Q: The target is a Nudix hydrolase domain-containing protein: MQGDGDGWVFDADGQRYWGRHGAAGLLLTAPLGDDVDGIAVLLQHRAVWSHQGGTWGLPGGARDSHETVEQAAVREAHEEAGIAASDLEVTDSVVTHRASSGWTYTTVIARTAHQITTVANGESAELRWVPSTSVADLPLHPGLALAWPALVDRLQF

The starting design is a 94-residue minibinder: MRPLTPEEEAQVEELLAQPPPGVSDYDKHLYRGIKRVDPEAAELLETTEFTEEEAEALRQMFAAVYVLYGPRPTDEQIGELGEAIKEFIYRRAQ

The two are predicted to dock like this:
Amino acid sequence: MQGDGDGWVFDADGQRYWGRHGAAGLLLTAPLGDDVDGIAVLLQHRAVWSHQGGTWGLPGGARDSHETVEQAAVREAHEEAGIAASDLEVTDSVVTHRASSGWTYTTVIARTAHQITTVANGESAELRWVPSTSVADLPLHPGLALAWPALVDRLQF
Amino acid sequence: MRPLTPEEEAQVEELLAQPPPGVSDYDKHLYRGIKRVDPEAAELLETTEFTEEEAEALRQMFAAVYVLYGPRPTDEQIGELGEAIKEFIYRRAQ
């Protein structure tokens, strides 16, 4: 897979964004448990040496020009968490940040039948299934923290 | 890696201060390069517990790669980062 998405995009106020074609992350949901109402979401505990390290966010990354945002989010979830595309169903996509330059971050919402076992790839300290009602209690990556109220309203199960 | 000029230091600080989500994936790009080029450095990043001060120093090292080498550093330049990481981590053990 060629990474033609790598690179900075600048907006009018001088802020820069990584991803020549925008970026996407995956908000993966599963039932809290058998015969339990509610849902859990998969969160990534970011490595402390990364930008905003030590906070909790979504698997994700820059989109390549040949991909849809959904394809990019699923690819990154596979690379970062070992999630197979065959185990999930994309149900929604929401632009959760739009820069004045037109750069966008899209949160792709998907579901799976159960809280599948993940395989961390070293970019994170851990991956964890978190009840949706507990997400706001974690030290969230600022981008996720700003988006979470709108995202939680869109969850389907 | 060479010492940064004051202007380059300001660019590192600007990069690190930018709000997410826009800047977070550059570090991921570099980490994947390190894993390919210098697996020992990648393993040290994965297995070492860092103080917040140490984590910040590492974040500055990652940002410096962009400032010095741009968005697509060569394998040799990624190797320089790997050596800097190993030197940083091993030095703390003394």

Where does it sit?

A: Its second helix lies across the site, reaching target Trp8, Trp18 and His51 and an acidic cluster of Glu76, Glu79, Glu80 and Glu123. Several binder side chains surround target Trp49. All structures and binding effects here are predicted, not measured.

Q: The first candidate is Asp27Asn/His29Tyr/Leu45Tyr. The original residues touch target Ser50 and His51, Asp6 and Trp18, and Trp49, respectively. What happens?

A: It ranks about level, so the starting design remains the current lead. Asn27 shifts to target Trp49, Tyr29 lacks the hydrogen bond to target Asp6, and Tyr45 adds contact with target Val48 and Gly122. Gains and losses may cancel.

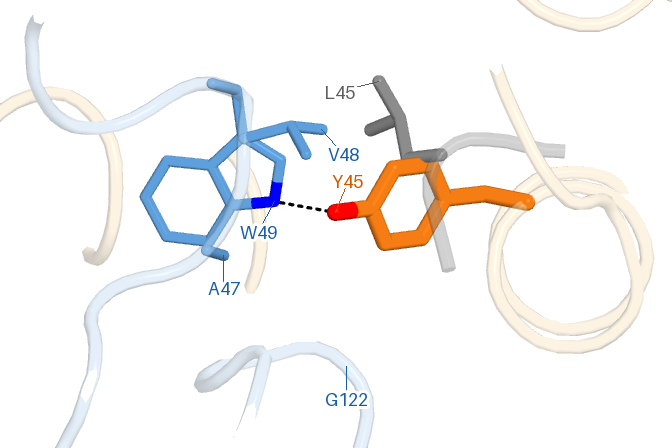
Leu45Tyr is shown by target Val48, Trp49 and Gly122, with the old side chain gray, the new one orange and target residues blue. Each close-up shows one of several predicted models, with close polar atoms joined by dashes; the description keeps to bonds found in a majority of the models.

Q: What about Leu15Phe/Pro19Gln/Ala55Gly, at positions touching target Arg16, Gln15 and Val48, respectively?

A: It is a far poorer predicted binder. Its placement is too uncertain for contacts to explain why, though losing a proline and putting glycine in a helix could both loosen the binder.

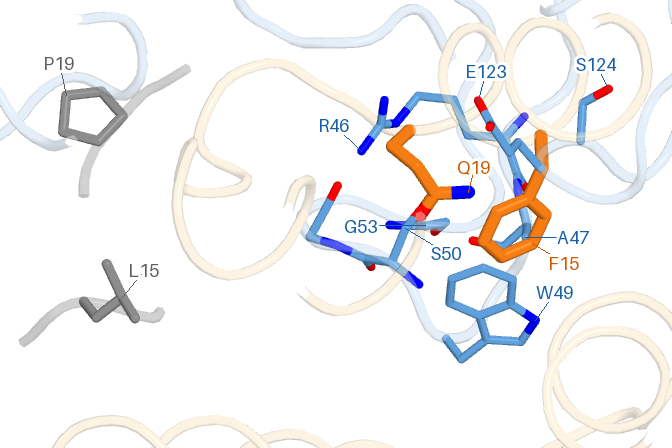
Pro19Gln and Leu15Phe are overlaid on the earlier pose, with target Trp49, Ser50 and His51 drawn.

Q: Binder Val23 touches target Trp8 and His51, while binder Arg72 lies near the like-charged target Arg20. How does Val23Pro/Arg72Asn fare?

A: The ranking is essentially unchanged, and neither replacement is kept. Pro23 meets target Leu58 and Tyr105 instead, and Asn72 only grazes target Asp6 and Arg20. Any relief of repulsion brings no net benefit.

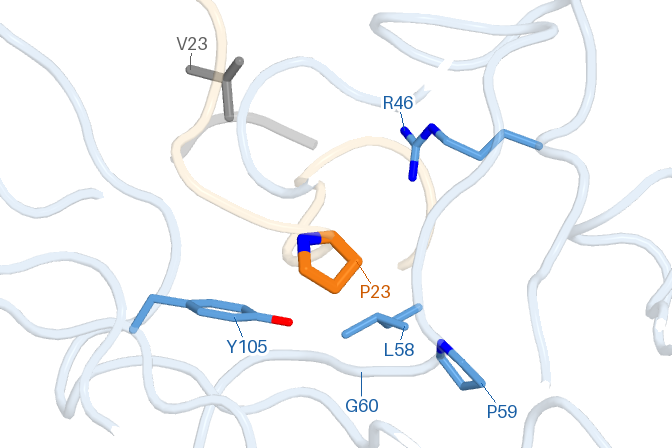
Val23Pro appears by target Leu58 and Tyr105, with the old binder overlaid on the new pose.

Q: And Glu14Arg/Arg59Asp? Glu14 hardly reaches target Arg16, while Arg59 hydrogen-bonds to the target's Val48 backbone and rests against its Trp49 and Ser50.

A: The pair is expected to hurt. No reliable placement emerges, so losing the contacts of binder Arg59 is only a plausible cause.

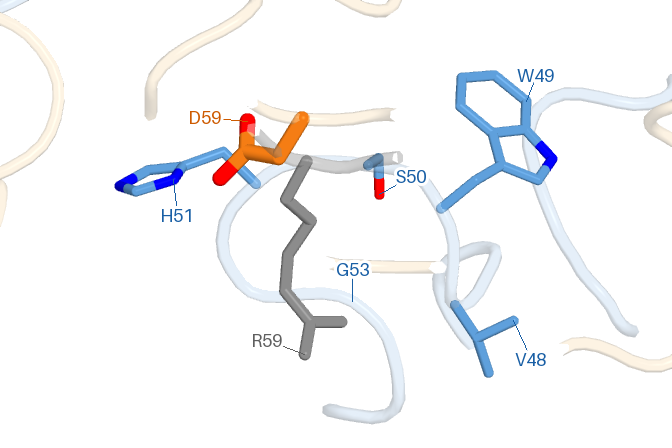
Arg59Asp is shown with target Val48, Trp49 and Ser50.

Q: Next is Pro21Tyr/Ser24Tyr/Tyr66Asp. Loop residue Pro21 touches target His97 and Trp103, Ser24 hydrogen-bonds to target His141, and Tyr66 leans on target Trp8.

A: This ranks better and becomes the current lead. Tyr21 additionally reaches target Tyr17, Tyr105 and Gly143. Tyr24 hydrogen-bonds to target Gln44 and lies against target Arg46. Asp66 hydrogen-bonds to target Trp8 and forms a salt bridge with target Arg16. Broader aromatic contact and charge pairing may both contribute, but no replacement is isolated.

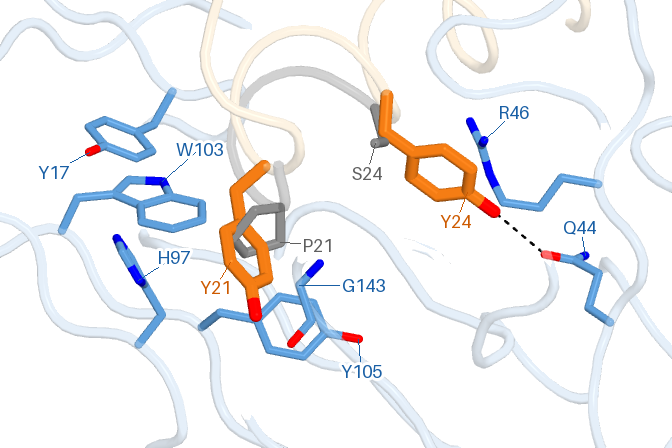
Pro21Tyr and Ser24Tyr are shown among target Tyr17, Gln44, Arg46, His97 and Tyr105.

Q: Binder Glu46, in the third helix, touches target Gly122. What does Glu46Arg do?

A: It scores about the same and is dropped. Arginine touches the same glycine, suggesting that charge matters little here.

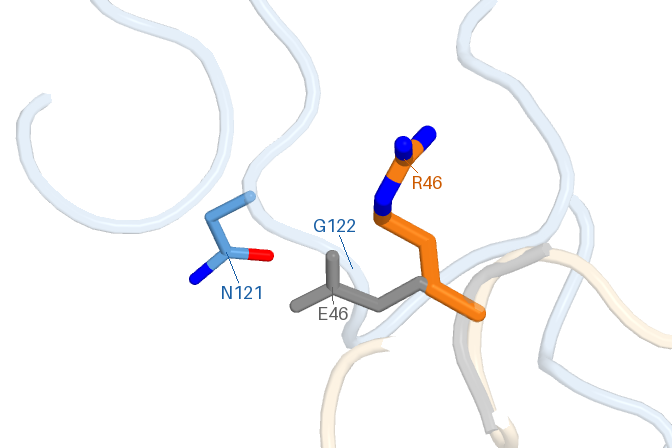
Glu46Arg is shown beside target Asn121 and Gly122.

Q: And Gln18Lys/Glu46Gly? Besides changing that same glutamate, it replaces a loop glutamine that touches target Arg16 and hydrogen-bonds to its backbone.

A: The calculation disfavors it. Lys18 merely brushes target His51, Gly46 has no stable contact, and binder residues 19 to 21 lose some packing. The glutamine may anchor that loop, although glycine could also weaken the third helix.

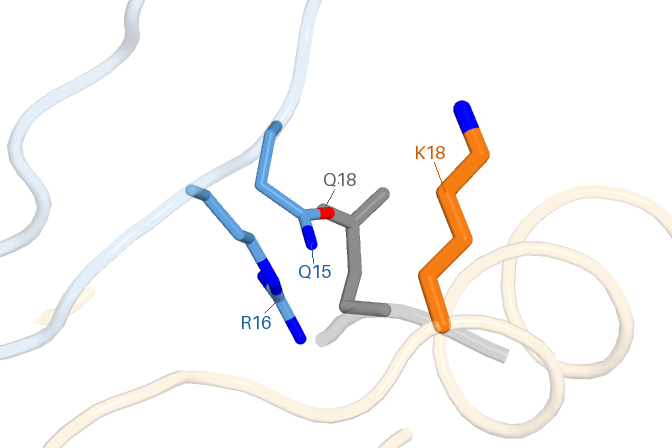
Gln18Lys is shown with target Gln15 and Arg16.

Q: What about Arg32Ala/Leu45Tyr? Arg32 forms salt bridges across the target's acidic cluster, and Leu45 touches target Trp49, hydrogen-bonding to it through the binder backbone.

A: It scores far below the current lead. Alanine loses the salt bridges. Tyr45 still touches target Trp49 but without the hydrogen bond, and binder Phe50 and Ala55 lose contacts nearby. Since Leu45Tyr appeared in a neutral candidate earlier, the missing arginine is the likelier cause.

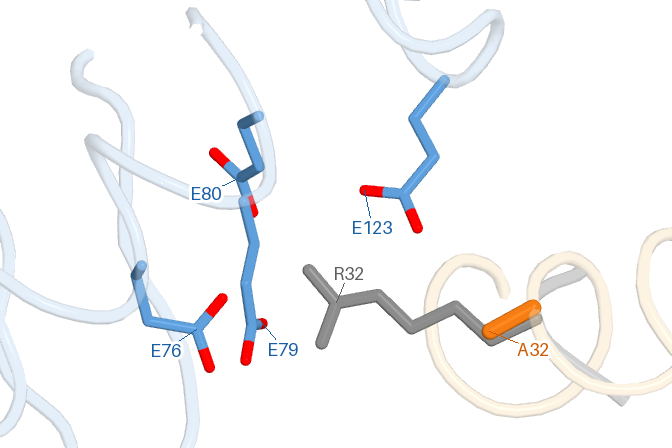
Arg32Ala is shown facing target Glu76, Glu79, Glu80 and Glu123.

Q: Binder Leu15 now touches target Trp8 and Arg16, and binder Tyr31 touches target Trp49, Gly122 and Glu123. How does Leu15Phe/Tyr31Phe compare?

A: It is a better predicted binder and takes over as the current lead. Both phenylalanines keep the same partners, and binder Tyr24 gains a hydrogen bond to the target's Leu58 backbone. A subtly better fit is possible, but the contacts do not show which replacement matters.

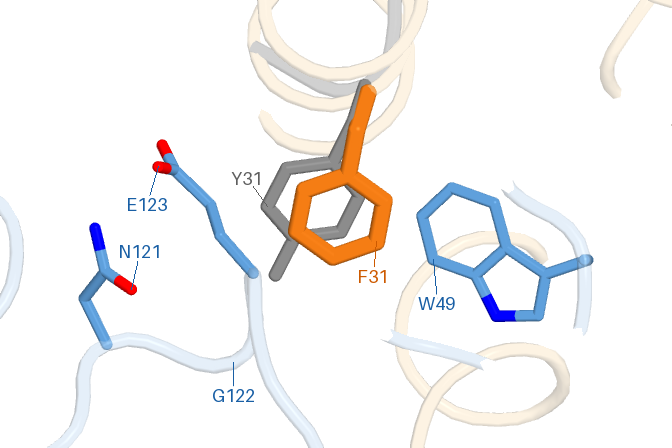
Tyr31Phe is shown against target Trp49, Gly122 and Glu123.

Q: Then comes Asp25Lys/Lys28Arg. Asp25 touches target Gly61, while Lys28 hydrogen-bonds to the target's Gly60 backbone and pairs with its Glu80.

A: That ranks far worse, with no dependable model of the complex to explain it. Perhaps the larger side chains cannot fit against this glycine-rich stretch, even with acidic residues nearby.

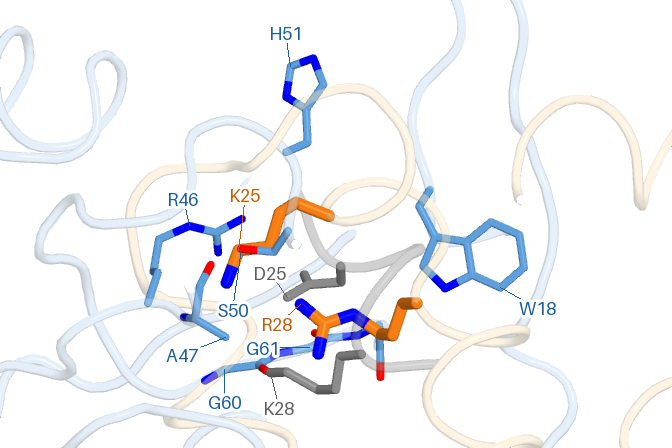
Lys28Arg and Asp25Lys are overlaid on the earlier pose, with target Gly60, Gly61 and Ala62 drawn.

Q: What of Pro71Glu, in a binder loop touching target Trp8 and Trp18?

A: It roughly ties with the current lead, which stays. Glu71 keeps those contacts, hydrogen-bonds to the target's Trp8 backbone and forms a salt bridge with its Arg20. Binder Arg72 loses its hydrogen bond to target Asp6, which may offset the gains.

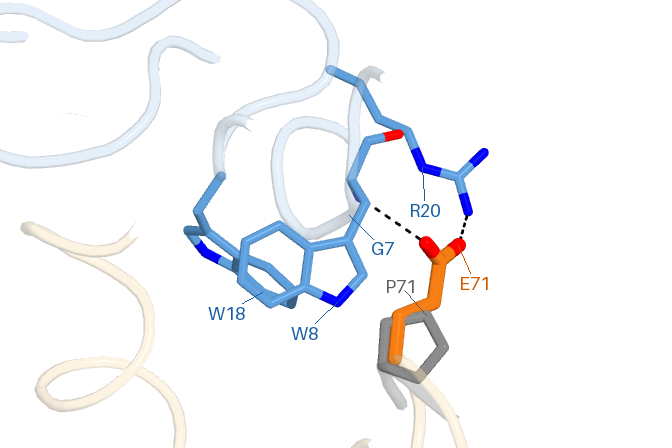
Pro71Glu is shown near target Trp8, Trp18 and Arg20.

Q: And Tyr21Arg/Tyr24Phe/Arg32Glu? The tyrosines hydrogen-bond to the target backbone at Gly143 and Leu58, respectively, and Arg32 engages the acidic cluster.

A: This combination is disfavored. Arg21 retains only target Tyr17 and His97, Phe24 just skims target Gly60, and Glu32 sits near the like-charged target Glu79. Trading salt bridges for repulsion probably hurts, as may the lost tyrosine contacts.

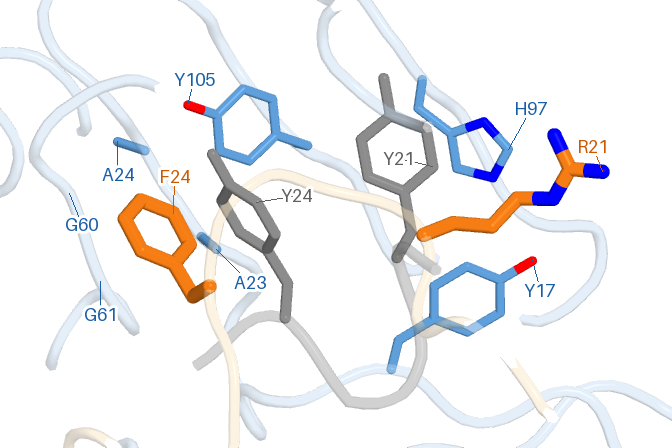
Tyr21Arg and Tyr24Phe are shown with target Tyr17, Gly60, His97 and Tyr105.

Q: How about Lys28Asn/Asp66Ile? Lys28 contacts target Gly60, Glu80 and Glu123, and Asp66 contacts target Trp8 and Arg16.

A: It is expected to hurt greatly. Asn28 hydrogen-bonds to target Glu80 but loses the salt bridge and the bond to target Gly60. Ile66 keeps only its packing against target Trp8. Each position gives up a charge pair, so either could be responsible.

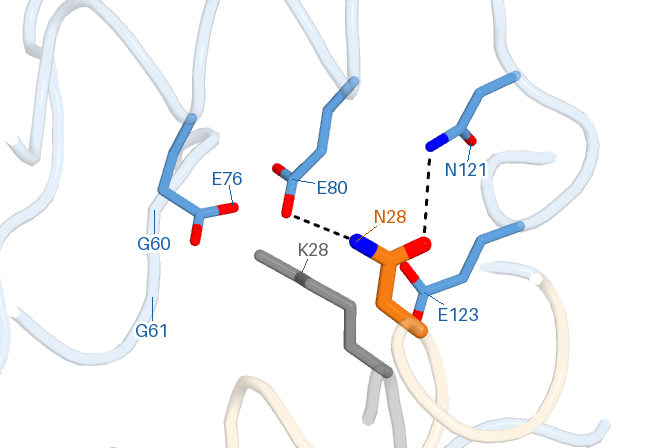
Lys28Asn is shown among target Gly60, Glu80 and Glu123.

Q: Consider Tyr21Asn/Phe31Tyr/Arg72Asn. Tyr21 touches target Tyr17, His97, Tyr105 and Gly143, Phe31 lies against target Trp49, and Arg72 hydrogen-bonds to the target's Asp6 backbone.

A: The calculation shows no clear preference, so nothing is carried forward. Asn21 touches only target His97, with a hydrogen bond, while Tyr31 and Asn72 preserve their predecessors' contacts. The broad contact of binder Tyr21 therefore seems dispensable in this combination.

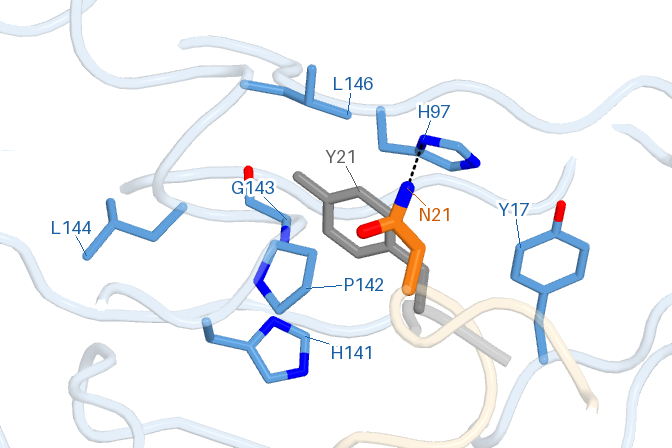
Tyr21Asn is shown with target Tyr17, His97 and Gly143.

Q: What does Val23Pro do alone? The valine still touches target Trp8 and His51.

A: It scores above the current lead and replaces it. Pro23 keeps both partners, binder Pro20 and Tyr21 gain interactions with target His141, and binder Phe15 loses target Arg16. Proline suits a helix's first turn and may steady the adjoining loop. The earlier tie included Arg72Asn and different neighbors, so the benefit appears to depend on context.

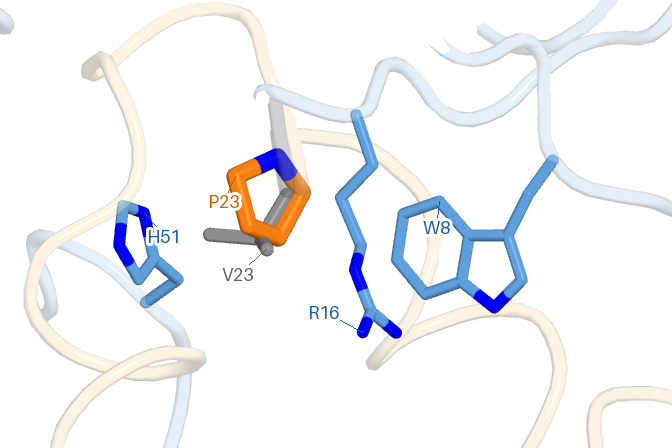
Val23Pro is shown beside target Trp8, Arg16 and His51.

Q: And Asp27Glu/His29Leu? Asp27 touches target Ser50 and hydrogen-bonds to the target's His51 backbone; His29 hydrogen-bonds to target Asp6 and touches target Trp18.

A: The result is a poorer predicted binder. Glu27 keeps those contacts, but Leu29 loses the hydrogen bond and the tryptophan contact. The backbone hydrogen bond between binder Gly22 and target Trp18 also disappears. Losing the histidine may be the cause, though the longer glutamate could shift the helix.

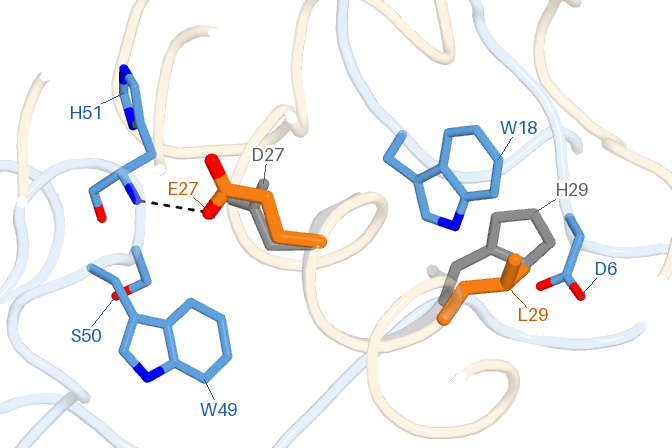
Asp27Glu and His29Leu are shown with target Asp6, Trp18, Ser50 and His51.

Q: Which design ranks best overall?

A: The one carrying Leu15Phe/Pro21Tyr/Val23Pro/Ser24Tyr/Tyr31Phe/Tyr66Asp, a far better predicted binder than the start, with a confidently modelled interface: MRPLTPEEEAQVEEFLAQPPYGPYDYDKHLFRGIKRVDPEAAELLETTEFTEEEAEALRQMFAAVDVLYGPRPTDEQIGELGEAIKEFIYRRAQ

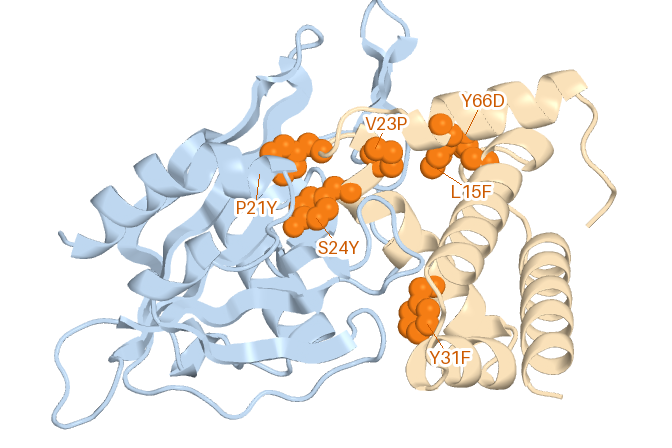
The final complex shows the target in pale blue and the binder in pale orange, with side chains that differ from the start as orange spheres.

Q: So what does this target want from a binder?

A: The predictions favor a helix presenting Lys28 and Arg32 to the target's acidic cluster, with His29 reaching target Asp6 and, in this background, Pro23 in its first turn. They favor nonpolar surfaces around target Trp49, supplied by binder Phe31, Leu45, Phe50, Leu58 and Phe62. Binder Gln18, Tyr24 and Arg59 offer hydrogen bonds to the target backbone, while Phe15 meets target Trp8 and Asp66 pairs with target Arg16. Binder positions 46, 71 and 72 look more tolerant.

The predictions argue against replacing binder Lys28 or Arg32, or stripping the polar contacts at 18, 29 and 59. Those warnings are inferences from combined replacements, and only Val23Pro is shown to improve the prediction by itself.